Side-chain replacements in a minibinder against ATP synthase subunit delta

A methionine, flanked along its helix by acidic and basic residues, marks the binding site on the target, ATP synthase subunit delta from Planctomycetota. All structures and changes in binding described here are predictions, not measurements.

Target sequence: MSEQVNQIATVFDSEGQHVGEVYAKALLQSAASANKVDLVVDQLESFVTDVLDKNQKFEMVLANPKTAIEDKIGMIDRVFGKSMDAIVLNFVKVVCRRNRLQHLRPIASAAIALRDEWAGRLRVHVTTSAEMSEPSKSALQNKLKSTFNKDIRLLTKVDPSILGGLVVRIGDTVYDGSVDGQLKALRREAGAKAEAAVRAASAELAS

Starting binder sequence: MSFSEEFLESFVDDQIRYQELEERYQEDPSTLSPEELEELRRLRAIRREYVEEAYRNFEEGYGPEYWERKLDQVERGQ

The two are predicted to dock like this:
Amino acid sequence: MSEQVNQIATVFDSEGQHVGEVYAKALLQSAASANKVDLVVDQLESFVTDVLDKNQKFEMVLANPKTAIEDKIGMIDRVFGKSMDAIVLNFVKVVCRRNRLQHLRPIASAAIALRDEWAGRLRVHVTTSAEMSEPSKSALQNKLKSTFNKDIRLLTKVDPSILGGLVVRIGDTVYDGSVDGQLKALRREAGAKAEAAVRAASAELAS
Amino acid sequence: MSFSEEFLESFVDDQIRYQELEERYQEDPSTLSPEELEELRRLRAIRREYVEEAYRNFEEGYGPEYWERKLDQVERGQ
Repeated sequence: MSEQVNQIATVFDSEGQHVGEVYAKALLQSAASANKVDLVVDQLESFVTDVLDKNQKFEMVLANPKTAIEDKIGMIDRVFGKSMDAIVLNFVKVVCRRNRLQHLRPIASAAIALRDEWAGRLRVHVTTSAEMSEPSKSALQNKLKSTFNKDIRLLTKVDPSILGGLVVRIGDTVYDGSVDGQLKALRREAGAKAEAAVRAASAELAS
Repeated sequence: MSFSEEFLESFVDDQIRYQELEERYQEDPSTLSPEELEELRRLRAIRREYVEEAYRNFEEGYGPEYWERKLDQVERGQ
């Protein structure tokens, strides 16, 4: 018996995330064709974190619609033309020309995630009530790597308000090491293994 | 990626100053002192040079036509 689909809602109304995902895919497809994926992703990330995040006046000029587009392109080229690969340099220029500069951070985030996905890496978000020691990070990373048979990128955050020692998120799935296994975590093949790894790490933090 | 942060900051300051002077000039040139008029002349010449160079460089590999076409396809291919 087939189920009837009654829902027509679309998620692309979150324009910033959609633009970020599709632009990142286009960028990485072009970079892959040139065998430059790591270089292009690293330079895009550096443009956001080392240039825009640290030079607010520069970002304000690039975002300002009163600034002529040719001036924006000229500034980007003059400063970075000798240091950025043409693929990503011209991509940033065109993103700026299309008045999509506000999307560069979502684009960079999506590009990093897509590169990690292509390389078989998992992005794992870890929230703890207190800062994790480096041995605890390494132990968790190694346990997750063996559980999922993938390289792991840990993204750590401290939130003193959480109950217990450790909350791990992989994609849409949350593993709470401070709370006995929840029914929704029991249905996945790797869920029990991931939960055990989180519980072991939480016990180490509590001792 | 390497770049001169001091150069970037100075270049951005020049662009902000250029835009301020250019806007005042377009509204009413008499609001600019002789020193400000000479400053605007210098900034215009510098801007012309780097804009022309940027557009020459922009035409090399993965240039504006390539990325505009690619991104148009992505935005339209819903």

The binder has 78 residues and three helices, the first of which crosses that methionine, target Met75. Each candidate is made from and compared with the reference, the best design so far, which is initially the starting binder.

Candidate 1, with leucine in place of Met1 in the binder's opening loop, is predicted to bind about as tightly as the reference. Leucine keeps methionine's packing against target Ser46, Phe47, Phe80 and Met84, adding contact with Ser83 and a backbone hydrogen bond to Ser46. Either nonpolar side chain seems to suit this patch, and Met1 stays.

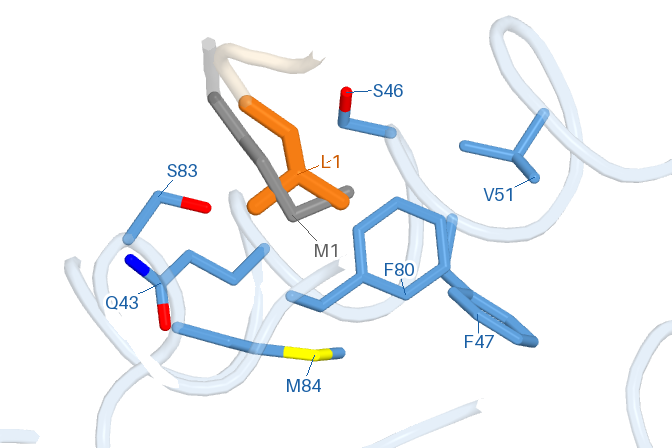
Leucine (orange) in place of Met1 (gray), with target residues including Phe47, Phe80 and Met84 in blue. Only one of the repeated predictions is pictured each time, with dashes for its possible hydrogen bonds; the text counts only contacts that most of the models share.

Candidate 2 has glutamate in place of Ala54 in helix 2 and is predicted to bind more weakly. Alanine rests against target Ile73 and Asp77, and glutamate touches both as well as Gly74. A larger, negatively charged group beside the target's aspartate probably brings crowding or repulsion.

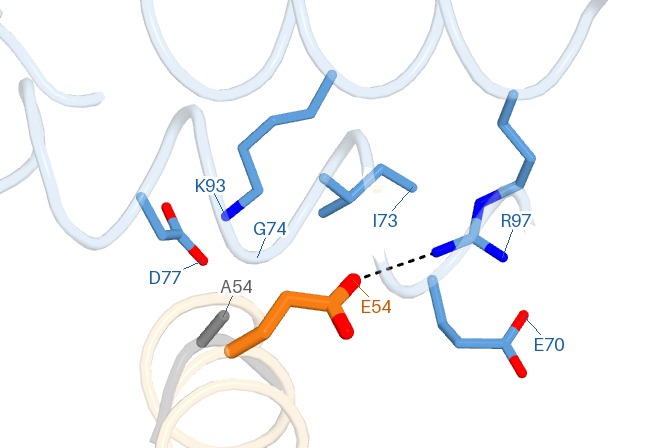
Glutamate in place of Ala54, with target Ile73, Gly74 and Asp77.

With tryptophan in place of Phe11 in helix 1, candidate 3 is predicted to bind more weakly. Both rings lie against target Met75 and Arg78, so the contacts do not explain the loss. The larger ring finds no new partner.

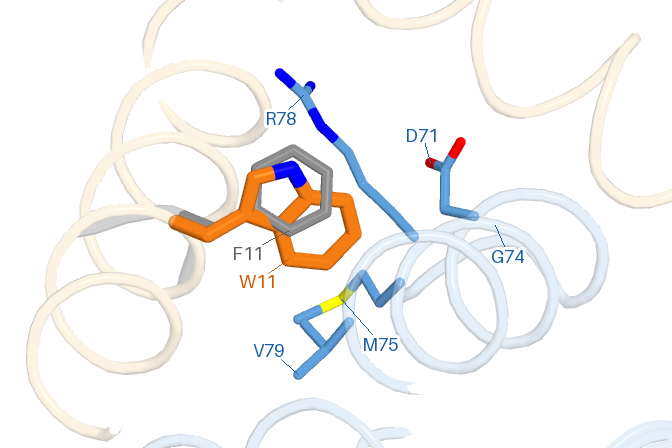
Tryptophan in place of Phe11, with target Met75 and Arg78.

Candidate 4 combines leucine in place of Met1, serine in place of Leu8 and glutamate in place of Tyr50. It is predicted to bind more weakly. In helix 1, the small, polar serine gives up leucine's packing against target Asn55, Phe58 and Val79. In helix 2, glutamate trades contact with target Gly74 for a salt bridge to Arg78, while binder Leu1 shifts to target Gln43 and Ser83. Lost nonpolar contact is a plausible cause, though no single replacement can be blamed.

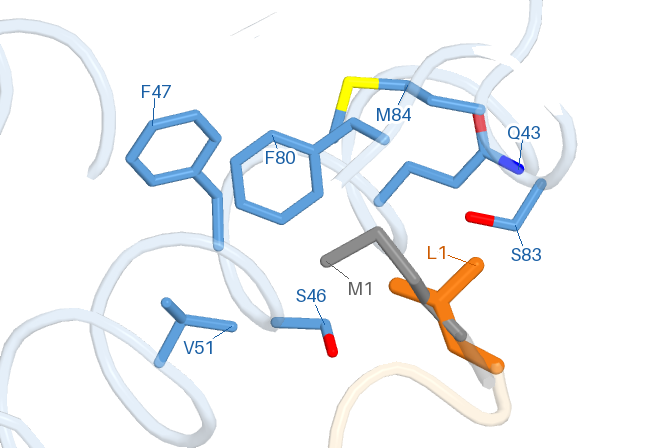
Leucine in place of Met1, with target Gln43, Phe47 and Ser83.

Candidate 5 carries asparagine in place of Gln19, asparagine in place of Ala54 and threonine in place of Tyr66, and is predicted to bind more weakly. Binder Asn19 preserves the hydrogen bond to target Thr67, and binder Asn54 leaves target Asp77 to touch Gly74 and bond to Lys93. In helix 3, threonine loses tyrosine's packing and hydrogen bond with target Ser30. That loss or the added bulk at position 54 may outweigh the new bond.

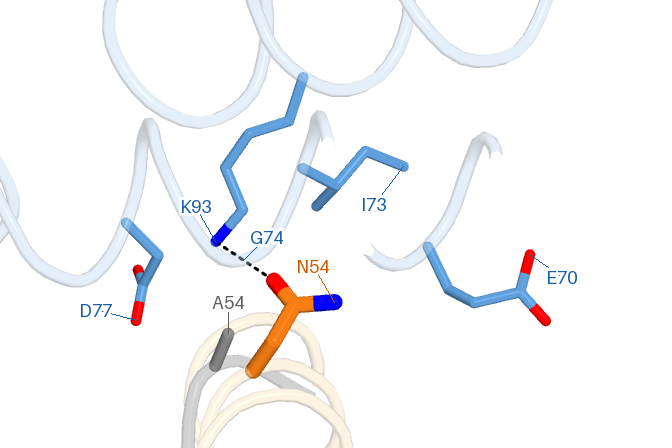
Asparagine in place of Ala54, with target Ile73, Gly74 and Lys93.

Phenylalanine in place of Val12, asparagine in place of Arg47 and histidine in place of Trp67 give candidate 6, which is predicted to bind much more weakly. Histidine stays against target Phe91 and Val94 but no longer reaches Ala26, Leu27 and Ser30 as tryptophan does. Asparagine reduces the salt bridges with target Glu70 and Asp71 to a hydrogen bond with Asp71. Phenylalanine gains target Asn55 but leaves Lys57 and Met75. Every binder helix thus loses contacts, and the cost may be shared.

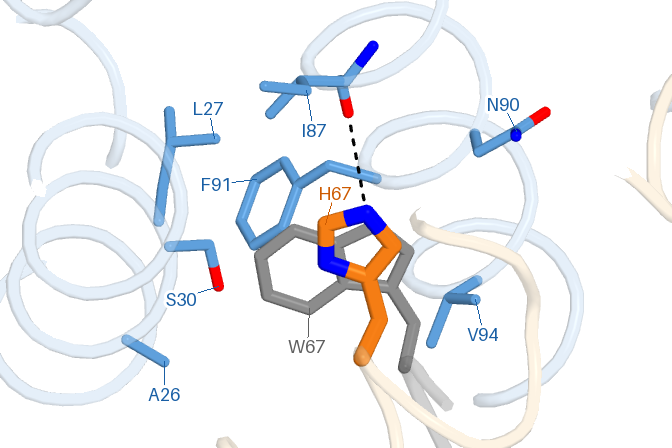
Histidine in place of Trp67, with target Ala26, Leu27, Phe91 and Val94.

Candidate 7, with asparagine in place of Phe58 in helix 2, is predicted to bind about as tightly as the reference, which is retained. The binder's phenylalanine lies against target Ile73, Asn90, Lys93 and Val94, whereas asparagine has no lasting partner. Binder Pro64 gains contact with target Asn90, but the contacts do not clearly explain the tolerance. A side chain can look well packed and still be dispensable.

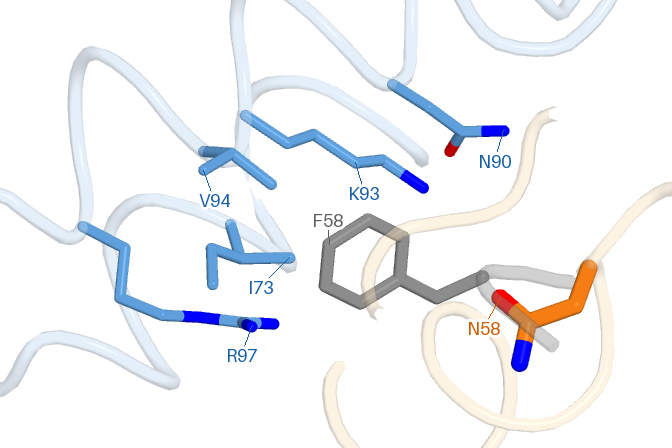
Asparagine in place of binder Phe58, with target Ile73, Asn90, Lys93 and Val94.

Candidate 8 has glutamate in place of Leu71 in helix 3 and is predicted to bind more tightly. Leucine touches target Tyr23, Phe91 and Arg98. Glutamate lets go of Phe91, stays against Tyr23 and forms a salt bridge with Arg98. The gain probably comes from pairing the arginine's positive charge while keeping some packing. This candidate becomes the reference, and binder Glu71 is carried forward.

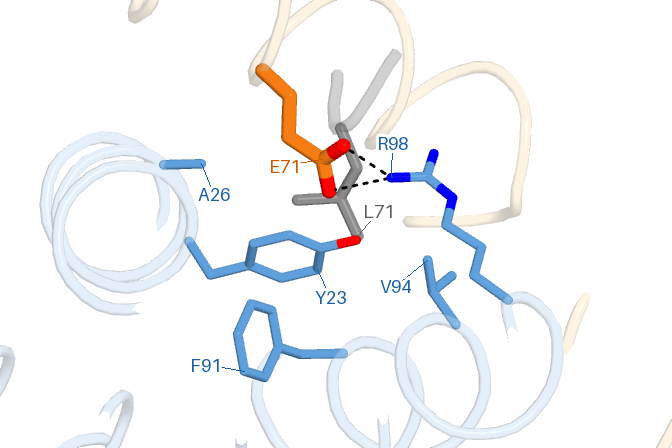
Glutamate in place of Leu71, with target Tyr23, Phe91 and Arg98.

With valine in place of Trp67 in helix 3, candidate 9 is predicted to bind much more weakly. Tryptophan spans from target Ala26, Leu27 and Ser30 to Ile87, Phe91 and Val94, while valine touches only Tyr23 and Val94. The salt bridge from binder Glu71 to target Arg98 also disappears. Together with the histidine in candidate 6, this suggests that a large ring is needed to fill the space between these target helices.

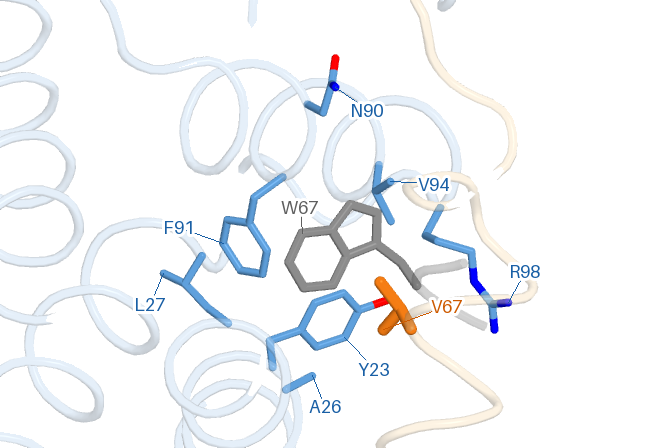
Valine in place of Trp67, with target Tyr23, Leu27, Phe91 and Val94.

Arginine in place of Ile16 in helix 1 gives candidate 10, which is predicted to bind much more weakly. Isoleucine sits against target Val61 in the reference. The variant cannot be placed reliably on the target, so its contacts are unknown. A long, positive side chain may be a poor match for a nonpolar spot close to target Lys57.

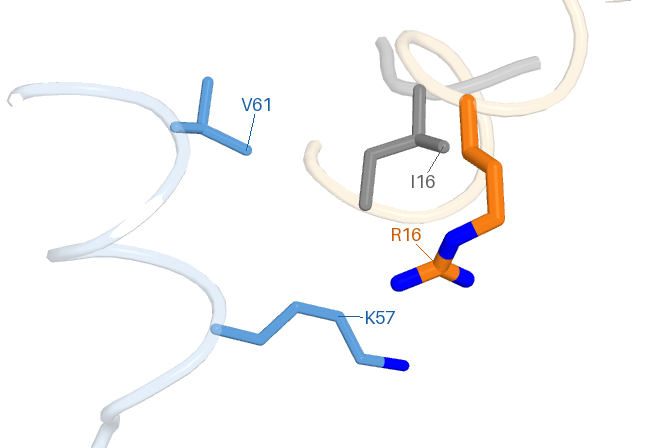
Arginine in place of Ile16, overlaid on the reference pose, with target Lys57 and Val61.

Candidate 11 combines alanine in place of Phe7, methionine in place of Tyr50 and phenylalanine in place of Tyr62. It is predicted to bind much more weakly. Alanine loses the ring's contacts with target Arg78 and Val79, whereas methionine keeps target Gly74 and Arg78 and adds Met75. In the loop after helix 2, phenylalanine still touches target Ile87, and the backbone hydrogen bond to target Asn90 moves from binder Gly61 to Phe62. The lost packing at position 7 or the altered loop could be responsible.

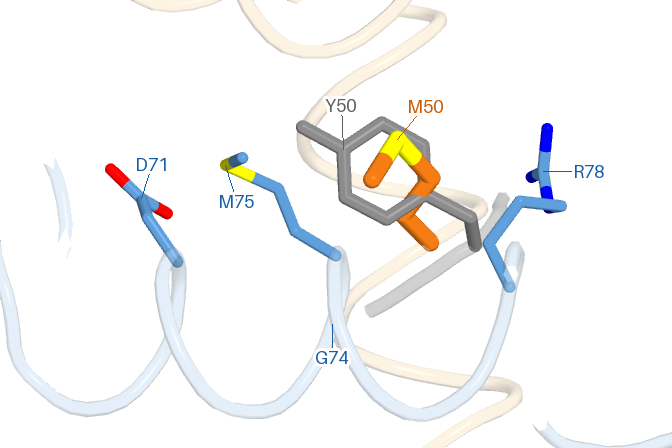
Methionine in place of Tyr50, with target Gly74, Met75 and Arg78.

Candidate 12, with leucine in place of Met1, arginine in place of Ser2 and alanine in place of Gly63, all in loops, is predicted to bind more weakly. Leucine keeps methionine's packing but not its backbone hydrogen bond to target Ser46, and arginine preserves the backbone bond to target Ser83. Glycine only grazes target Val94, and alanine has no stable contact. Nearby, binder Tyr62 moves from target Ile87 to Val94 and Arg97, so the loop may depend on glycine's flexibility, although that replacement is not tested alone.

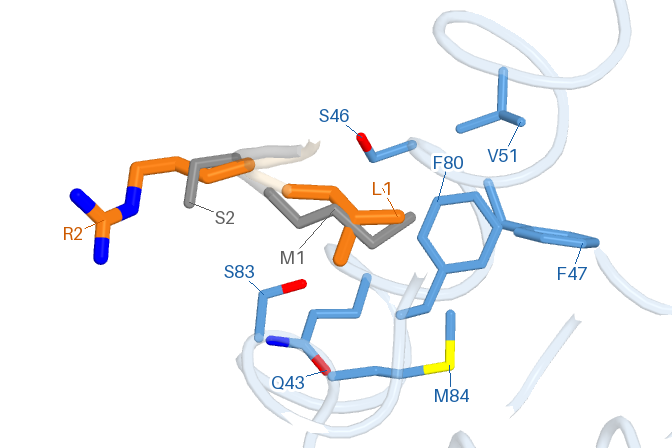
Leucine in place of Met1 and arginine in place of Ser2, with target Ser46, Phe47 and Ser83.

Candidate 13 carries phenylalanine in place of Met1, aspartate in place of Asn57 and tyrosine in place of Glu68, and is predicted to bind much more weakly. Phenylalanine extends its packing to target Gln43, Val51 and Ser83 but loses the backbone bond to Ser46. Position 68 only brushes target Arg98 before and after. Aspartate loses asparagine's hydrogen bond to target Asp77, and repulsion between the two acids may contribute to the result.

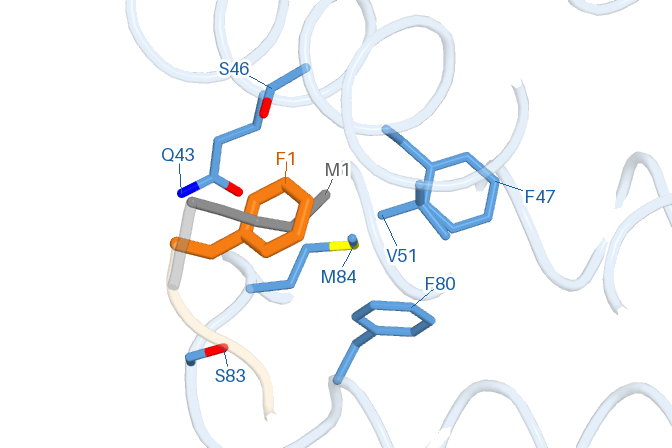
Phenylalanine in place of Met1, with target Phe47, Val51, Phe80 and Met84.

Candidate 14 combines leucine in place of Phe7, asparagine in place of Gln19 and methionine in place of Tyr50. It is predicted to bind more tightly. The flexible methionine lies along the target helix, adding Asp71 and Met75 to tyrosine's contacts with Gly74 and Arg78. Asparagine keeps the hydrogen bond to target Thr67, and neighboring binder Gln15 gains packing against target Val61 and Thr67. Leucine retains only light contact with target Arg78 and Val79.

Broader packing around target Met75 is a reasonable explanation, but binder Met50 and Asn19 each also occur in a candidate predicted to bind more weakly, so the credit belongs to the combination. All three replacements enter the new reference.

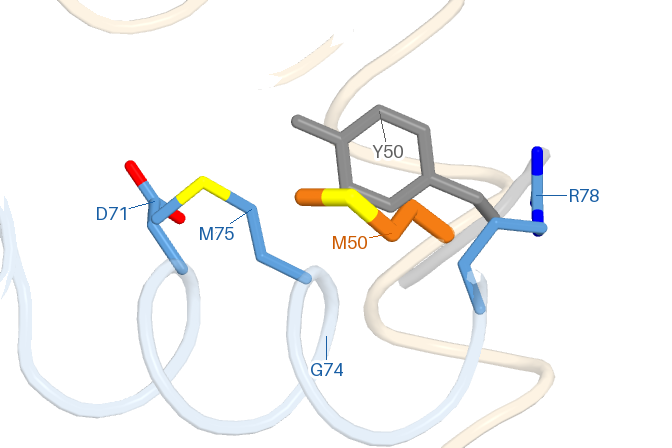
Methionine in place of Tyr50, with target Asp71, Gly74, Met75 and Arg78.

With tyrosine in place of Phe11, tyrosine in place of Gln15 and methionine in place of Tyr62, candidate 15 is predicted to bind much more weakly. Binder Tyr11 adds a hydrogen bond to target Arg78, and methionine exchanges target Ile87 for Asn90. Binder Tyr15 keeps glutamine's packing but loses its hydrogen bond to target Asp71. Further along helix 1, Asn19 and Glu23 lose their links to target Thr67 and Lys66, which suggests that the added bulk disturbs this polar stretch.

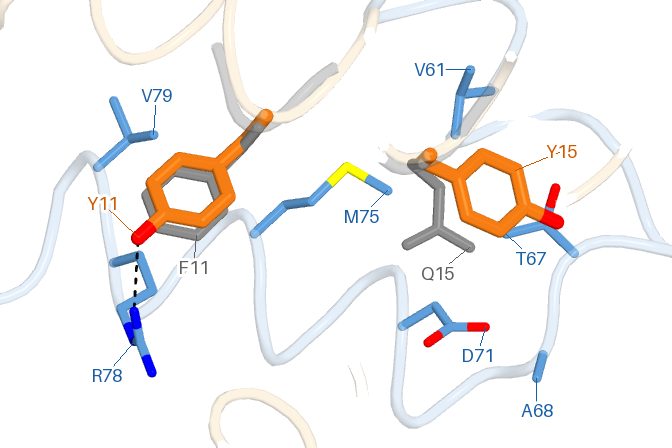
Tyrosine in place of both Gln15 and Phe11, with target Thr67, Asp71, Met75 and Arg78.

Candidate 16 has tyrosine in place of Gln15, aspartate in place of Asn57 and arginine in place of Pro64, and is predicted to bind much more weakly. No dependable model of this complex emerges. In the reference, the glutamine and asparagine hydrogen-bond to target Asp71 and Asp77, respectively, and the proline rests against target Val94 and Arg97. The replacements could break those bonds and set like charges near Asp77 and Arg97, but this remains an inference.

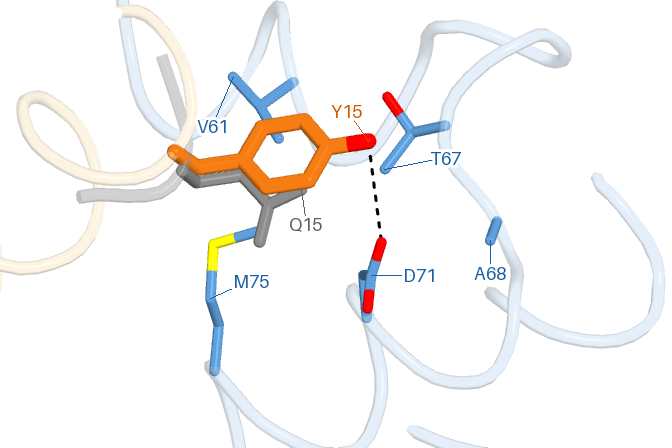
Tyrosine in place of Gln15, with target Val61, Thr67, Asp71 and Met75.

The best design overall is candidate 14, which is predicted to bind much more tightly than the starting binder. It has leucine in place of Phe7, asparagine in place of Gln19, methionine in place of Tyr50 and glutamate in place of Leu71.

Final binder sequence: MSFSEELLESFVDDQIRYNELEERYQEDPSTLSPEELEELRRLRAIRREMVEEAYRNFEEGYGPEYWERKEDQVERGQ

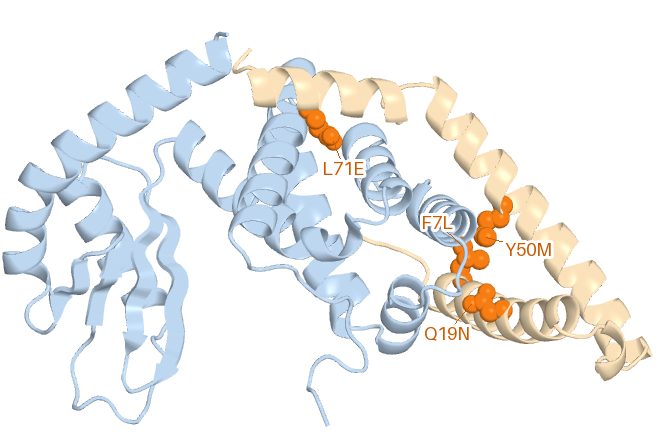
The final complex, with the target in pale blue, the binder in pale orange and the side chains that differ from the start as orange spheres.

The predictions favor a binder that fills this target's nonpolar patches and complements the charges beside them. Single replacements give the clearest support for tryptophan at binder position 67, between target Leu27 and Phe91, and for isoleucine at 16, against target Val61. They also favor glutamate at 71, paired with target Arg98, along with phenylalanine at 11 and a small residue at 54. Grouped replacements point less firmly to methionine at 50, to aliphatic residues at 7, 8 and 12, and to neutral amides at 15, 19 and 57, which bond to target Asp71, Thr67 and Asp77. Binder position 1 tolerates leucine, and 58 tolerates asparagine. The predictions disfavor a smaller side chain at 67, arginine at 16, bulkier side chains at 11 or 15, and acids at 54 or 57, which face target Asp77.